Client: A proline set within a helix stands out at this site on the target, a fungal ribosomal protein/NADH dehydrogenase domain-containing protein. The binder is a nanobody, numbered sequentially along its chain.

Target: MSTKYAFNKGLREVRFLFCQSSEQSAAVRSFITRAYPTMKRNNPSIPILIREAAGTQPKIYARYERGTEKSHSLEGLTDKQIEDTVTGLVQ

Starting nanobody: QLQLVESGGGLVQAGGSLRLSCTASGSILDAGWFRQGPGKEREFVAYISLSGTTTYYADSVKGRFTISRDNAKNTLYLQMNSLKSEDTAVYYCAALGRRGGNLYLVWGKGTRVTVSS

Co-folded model of the target and the binder:
Amino acid sequence: MSTKYAFNKGLREVRFLFCQSSEQSAAVRSFITRAYPTMKRNNPSIPILIREAAGTQPKIYARYERGTEKSHSLEGLTDKQIEDTVTGLVQ
Amino acid sequence: QLQLVESGGGLVQAGGSLRLSCTASGSILDAGWFRQGPGKEREFVAYISLSGTTTYYADSVKGRFTISRDNAKNTLYLQMNSLKSEDTAVYYCAALGRRGGNLYLVWGKGTRVTVSS
């Protein structure tokens, strides 16, 4: 069983926000397409929401226990940089 | 409900080629191929954007496999060249579908590829 994308126990929800068709969000869509299956398999009880938002910069939100929420822009990042950013938020 | 059906799997000699197809029952967005070899977890193989202009490949297949799509036919392809025994797996297509303001990942049932040495 893989430990990749093993989420922090206090993590309650992850949301990705991006434009479904823009070139500015292509790296986010690439990351999601390749990584979501593993993220969901290894964390079946944590919602991973993929939201379309026309005309906005790509972003990730992480909601933790006790109401804490963090976010990070994904604009301008490569697929690899997005993976590093997501890992830092969800571990 | 969006459905994906793979075809084109089979038995092929090492060094040979095979082309997989995946037909969707409706419009799909970004898509990709995954595979699961004997005793292994499902792993990423290739990704293609909706427009077809952006692709990514797993290192193990780079230079040998080519992903493409025909959006008029809602069809995704994987051209597999220079096949090795390590490429033996069930191959799955996956695609992002849209429902309202949310996207969701849909899977096919898989097609078996066996590479004999």

Consultant: That is the target's Pro37, which lies against binder Phe34, Leu105 and Trp107. All structures and outcomes here are computed rather than measured, and may be mistaken.

Client: Is the first change, L103I, harmful or helpful?

Consultant: Neither, by prediction, so we keep the starting design. Like leucine, isoleucine touches target Phe18 and Ile50 and makes a backbone hydrogen bond with Ile50. It trades contact with target Gln20 for Glu52.

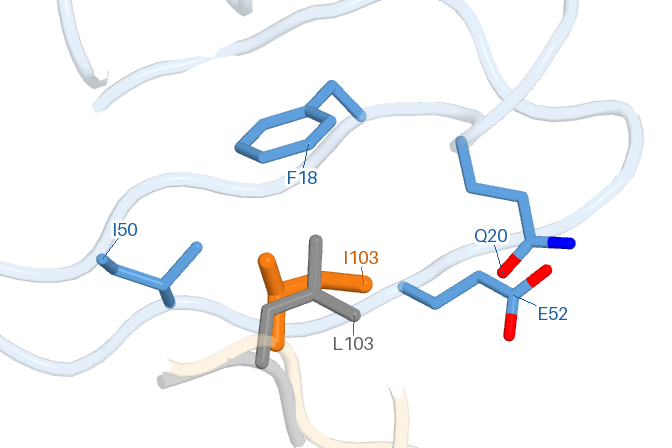
L103I, with the old side chain gray, the new one orange, and target Phe18, Gln20, Ile50 and Glu52 blue. Throughout, dashed lines are the polar contacts of just the one model drawn; the discussion ignores those that don't recur across predictions.

Client: Does L29Q compromise binding?

Consultant: No, predicted binding matches the start, which stays. Glutamine rests against target Gln20 as leucine does and adds a hydrogen bond, perhaps merely replacing one with water.

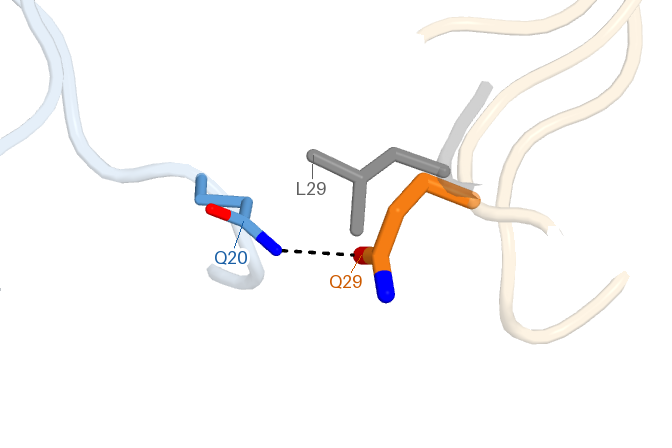
L29Q beside target Gln20.

Client: Which way does L50R+L105F shift affinity?

Consultant: Sharply upward, in the prediction, and this becomes the working design. Binder Leu50 has no lasting contact, whereas Arg50 forms a salt bridge with target Glu52 and a hydrogen bond to the Gln20 backbone, despite the target's positive Arg29 nearby. Binder Phe105 keeps leucine's contacts with target Tyr36 and Pro37, and its larger ring also reaches Thr33. Either change, or both, could supply the gain.

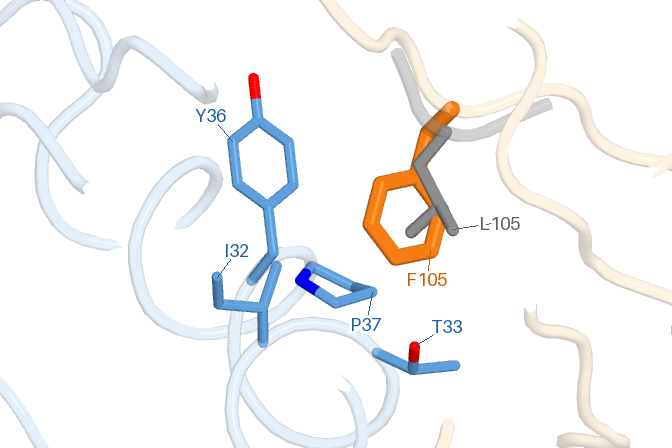
L105F with target Ile32, Thr33, Tyr36 and Pro37.

Client: Tighter or looser after N102F?

Consultant: Neither, as modelled, so it isn't kept. Asparagine's hydrogen bond to target Arg51 gives way to packing against Leu49 and Arg51, seemingly an even trade.

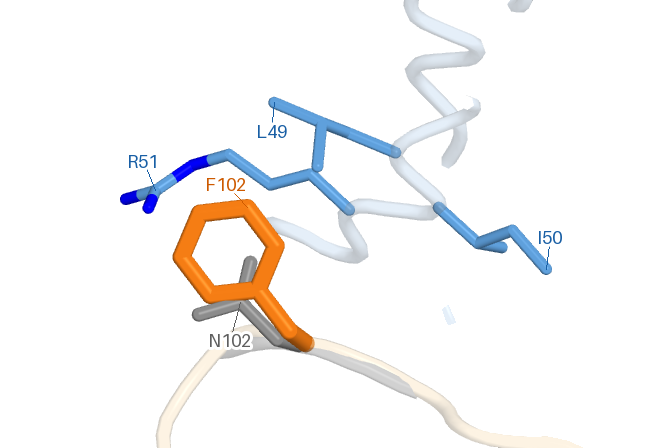
N102F with target Leu49, Ile50 and Arg51.

Client: Does R50L+F105D outperform the working design?

Consultant: No, it is predicted to underperform badly, and is dropped. Neither new residue holds a stable contact, so binder position 50 loses its salt bridge and hydrogen bond, position 105 loses its packing, and the nanobody shifts. A short, charged aspartate probably suits target Tyr36 and Pro37 poorly, though this round cannot separate the changes.

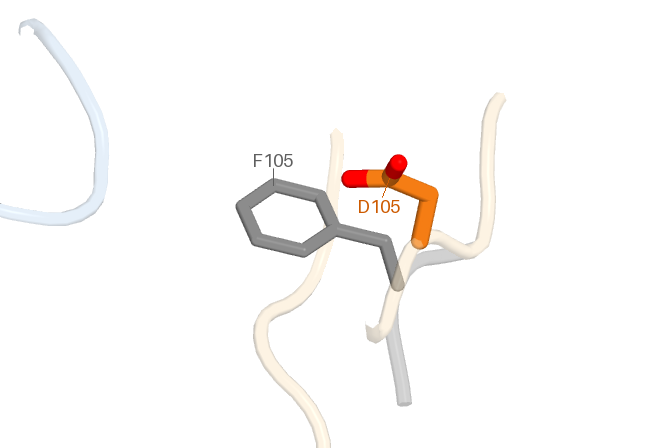
F105D, with the old binder laid onto the new pose and no target residue close enough to draw.

Client: Is Y47E+G101P going to bind worse?

Consultant: Yes, far worse by prediction, so the working design stands. Binder Tyr47 lies against target Arg29, Ser30 and Thr33, while binder Gly101 bonds backbone to backbone with target Glu52. Glutamate removes the ring, and proline restricts the backbone and lacks an amide hydrogen. Either might matter, but the variant cannot be placed reliably, so its contacts are unknown.

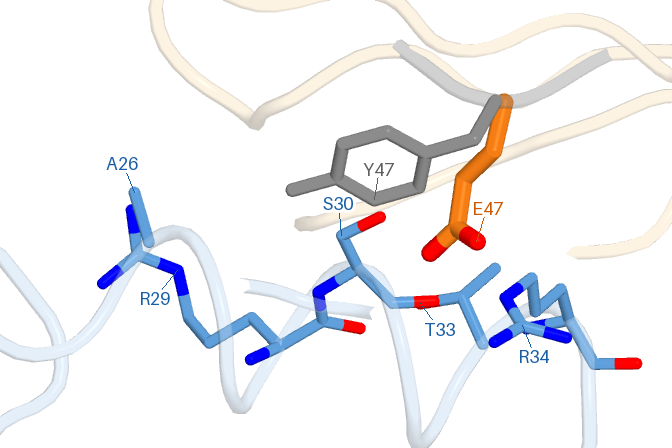
Y47E laid onto the earlier design's pose, with target Ala26, Arg29, Ser30, Thr33 and Arg34.

Client: Does N102T+F105Q help or harm?

Consultant: It is expected to harm binding greatly, and is set aside. Binder Thr102 preserves the hydrogen bond to target Arg51. Binder Gln105 still touches target Tyr36 and Pro37 and bonds to the Thr33 backbone, but binder Glu41 loses its salt bridge to target Arg41. I suspect a polar amide replaces the nonpolar ring poorly, although that change isn't isolated.

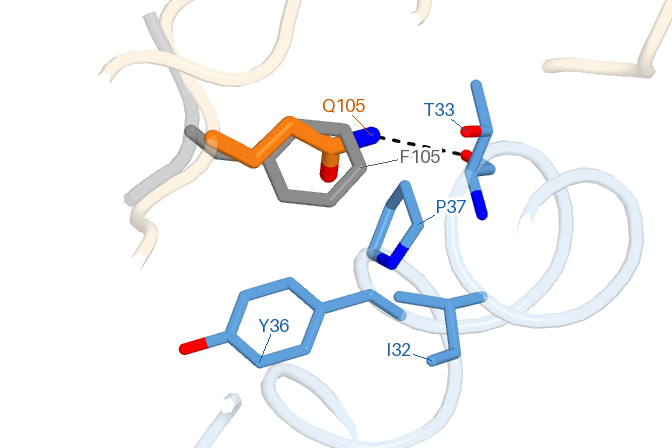
F105Q with target Ile32, Thr33, Tyr36 and Pro37.

Client: Does L103I+F105D compromise the working design?

Consultant: Yes, predicted binding suffers severely, and the pair is discarded. No dependable arrangement emerges to compare with the packing of binder Leu103 and Phe105. Since L103I alone is neutral in the starting design, aspartate is the likelier cause.

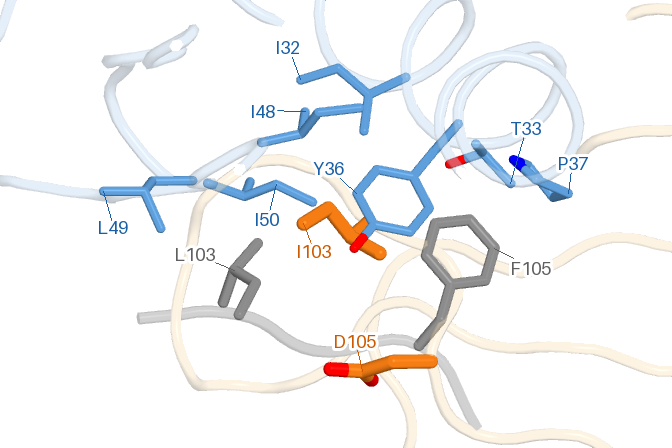
L103I+F105D laid onto the earlier design's pose, near target Thr33, Tyr36, Pro37 and Ile50.

Client: In which direction does L96F move affinity?

Consultant: Upward, according to the prediction, so it joins the working design. Leucine only grazes target Thr33 and Ile50, while phenylalanine settles against Ile32, Thr33, Tyr36 and Ile50. The ring plausibly fills a largely nonpolar space between helix and strand. The gain comes even though binder Arg98 loses its hydrogen bond to target Gln20, and binder Phe105 its contact with target Thr33.

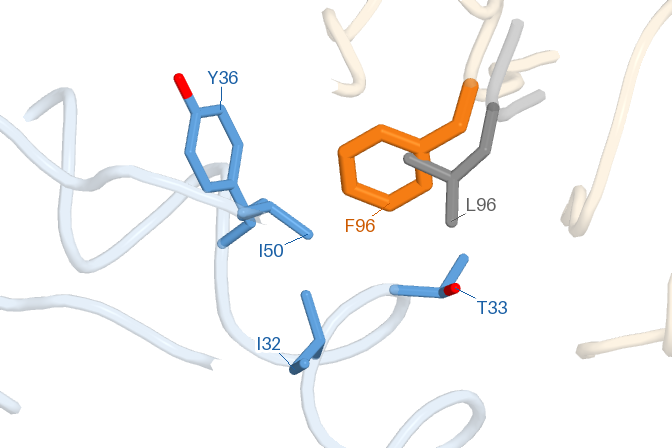
L96F with target Ile32, Thr33, Tyr36 and Ile50.

Client: Is binding tighter or looser with D30W+L103Y?

Consultant: Looser, as computed, so neither is adopted. Binder Trp30 spreads over target Phe18, Gln20, Arg29 and Thr33, but lacks aspartate's salt bridge to Arg29. Binder Tyr103 keeps leucine's backbone bond and touches more of the target, while binder Arg50 loses hold of target Gln20. The bigger rings may displace useful interactions, but neither can be singled out.

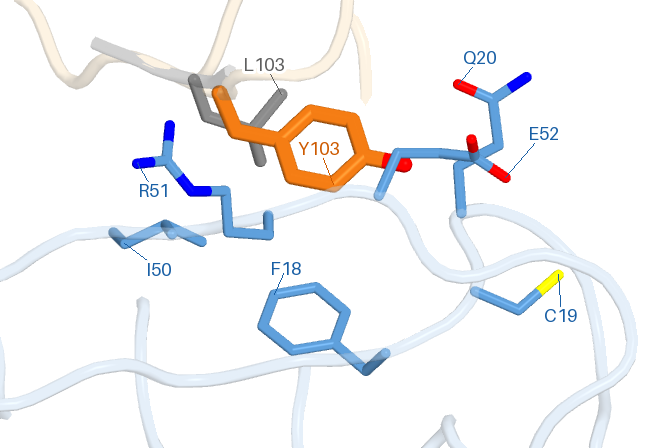
L103Y with target Phe18, Gln20, Ile50, Arg51 and Glu52.

Client: Does F96Y beat the working design?

Consultant: No, its predicted binding is weaker, so phenylalanine stays. Tyrosine gains a hydrogen bond to the target's Thr33 backbone but loses contact with Ile32 and Tyr36. The extra hydroxyl seems to cost more in nonpolar fit than its bond repays.

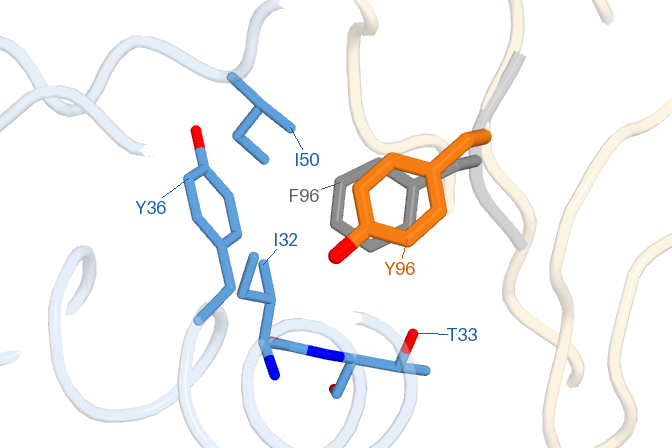
F96Y with target Ile32, Thr33, Tyr36 and Ile50.

Client: Will R50S+N102E bind worse?

Consultant: No, about equally by prediction, and the working design holds. Binder Ser50 hydrogen-bonds to target Gln20, giving up both arginine's salt bridge to Glu52 and its like-charge proximity to Arg29. Binder Glu102 forms a salt bridge with target Arg51 in place of a hydrogen bond. The changes may offset each other, or each may matter little.

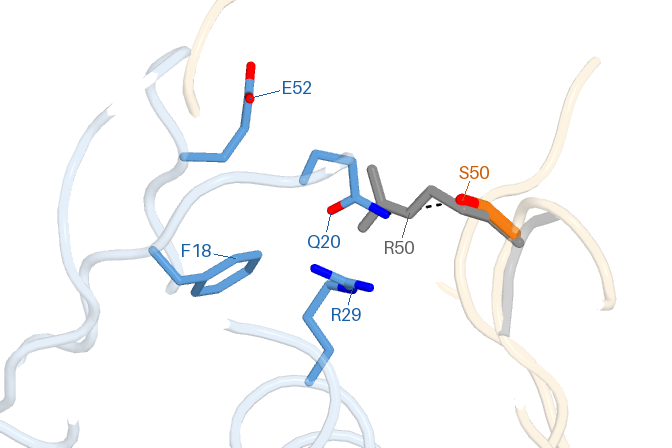
R50S with target Phe18, Gln20, Arg29 and Glu52.

Client: Is D30Y helpful or harmful?

Consultant: Neither, the prediction suggests, so aspartate remains. Tyrosine gives up the salt bridge to target Arg29, but lies against Phe18, Arg29 and Thr33 and hydrogen-bonds to Glu52. Binder Arg50 and Gly101 also lose hydrogen bonds, so gains and losses may balance.

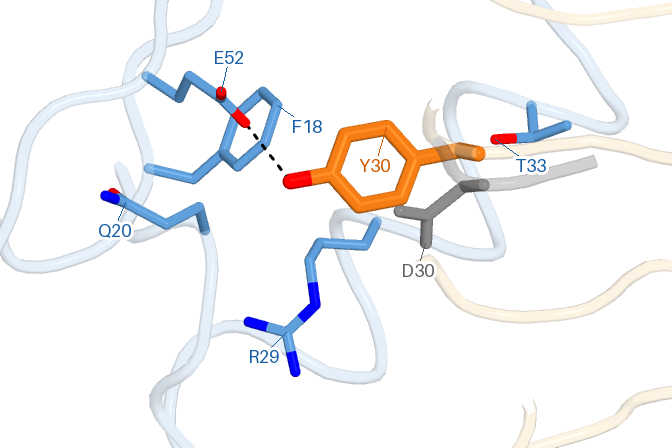
D30Y with target Phe18, Gln20, Arg29, Thr33 and Glu52.

Client: Does F96L+F105Q compromise binding?

Consultant: Yes, heavily, as modelled, and both phenylalanines stay. Binder Leu96 only brushes target Ile32 and Thr33, where the ring packs closely. Binder Gln105 again touches target Tyr36 and Pro37 and bonds to the Thr33 backbone, and binder Glu41 again loses its salt bridge. The drop looks larger than undoing L96F would explain, suggesting that glutamine contributes.

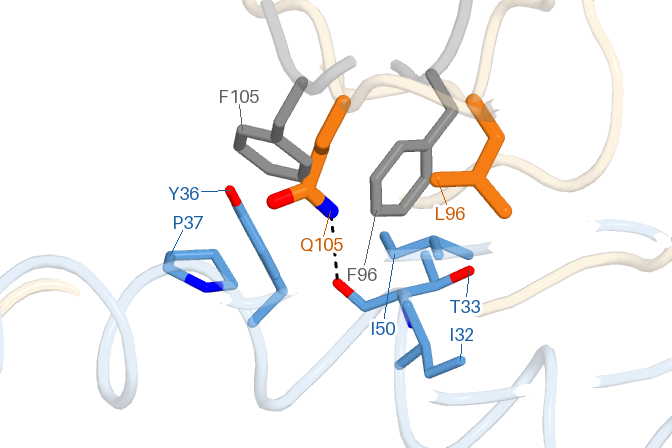
F96L+F105Q with target Ile32, Thr33, Tyr36, Pro37 and Ile50.

Client: Which way does affinity go with N102L?

Consultant: Neither way; it is expected to stay about level, so asparagine is retained. Leucine leans against target Arg51 instead of hydrogen-bonding to it, much as phenylalanine does there.

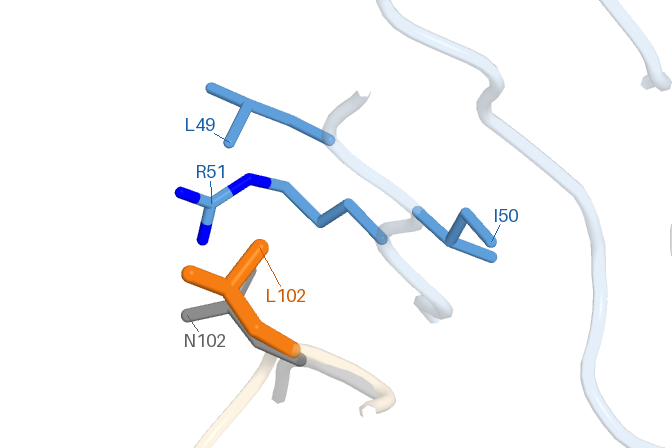
N102L with target Leu49, Ile50 and Arg51.

Client: Tighter or looser after D30E+R98S?

Consultant: Neither, really, in the prediction, and the pair isn't carried forward. Binder Glu30 keeps the salt bridge to target Arg29 and also reaches Thr33. Binder Ser98 scarcely meets target Glu52, losing arginine's salt bridge, while the binder's Gly100 backbone gains a hydrogen bond to target Arg51, possibly compensating.

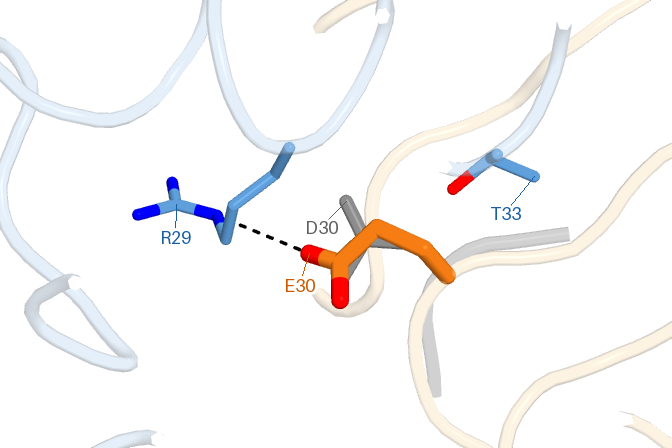
D30E with target Arg29 and Thr33.

Client: Which design is best overall?

Consultant: The one carrying L50R+L96F+L105F. It is predicted to bind far better than the start, with a confidently modelled interface.

Final nanobody: QLQLVESGGGLVQAGGSLRLSCTASGSILDAGWFRQGPGKEREFVAYISRSGTTTYYADSVKGRFTISRDNAKNTLYLQMNSLKSEDTAVYYCAAFGRRGGNLYFVWGKGTRVTVSS

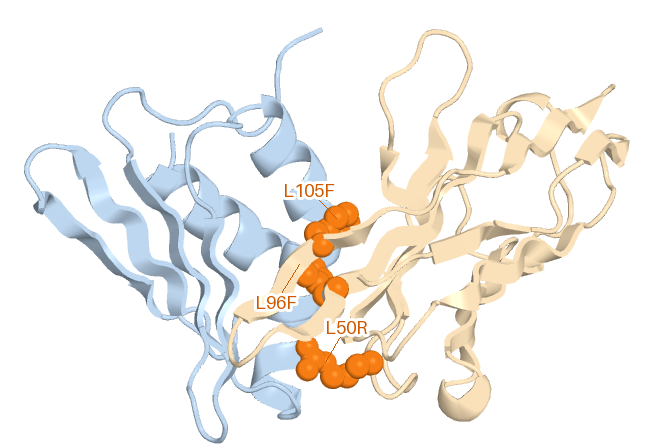
The whole final complex, with the target pale blue, the binder pale orange, and the side chains of L50R+L96F+L105F as orange spheres.

Client: So what does this target want from a binder?

Consultant: The predictions favor nonpolar rings at binder positions 96 and 105: Phe96 against target Ile32, Thr33, Tyr36 and Ile50, and Phe105 against target Tyr36 and Pro37. Single changes support Phe96, whereas the case for Phe105 rests on paired ones. The favored design also keeps binder Tyr47 against the helix, and the backbone bonds from binder Gly101 and Leu103 to the target strand at Glu52 and Ile50.

Binder position 102 accepts polar or nonpolar side chains, and the salt bridges from binder positions 30, 50 and 98 each appear replaceable when other contacts form. The predictions argue against leucine or tyrosine at 96, aspartate or glutamine at 105, and the pairs Y47E+G101P and D30W+L103Y.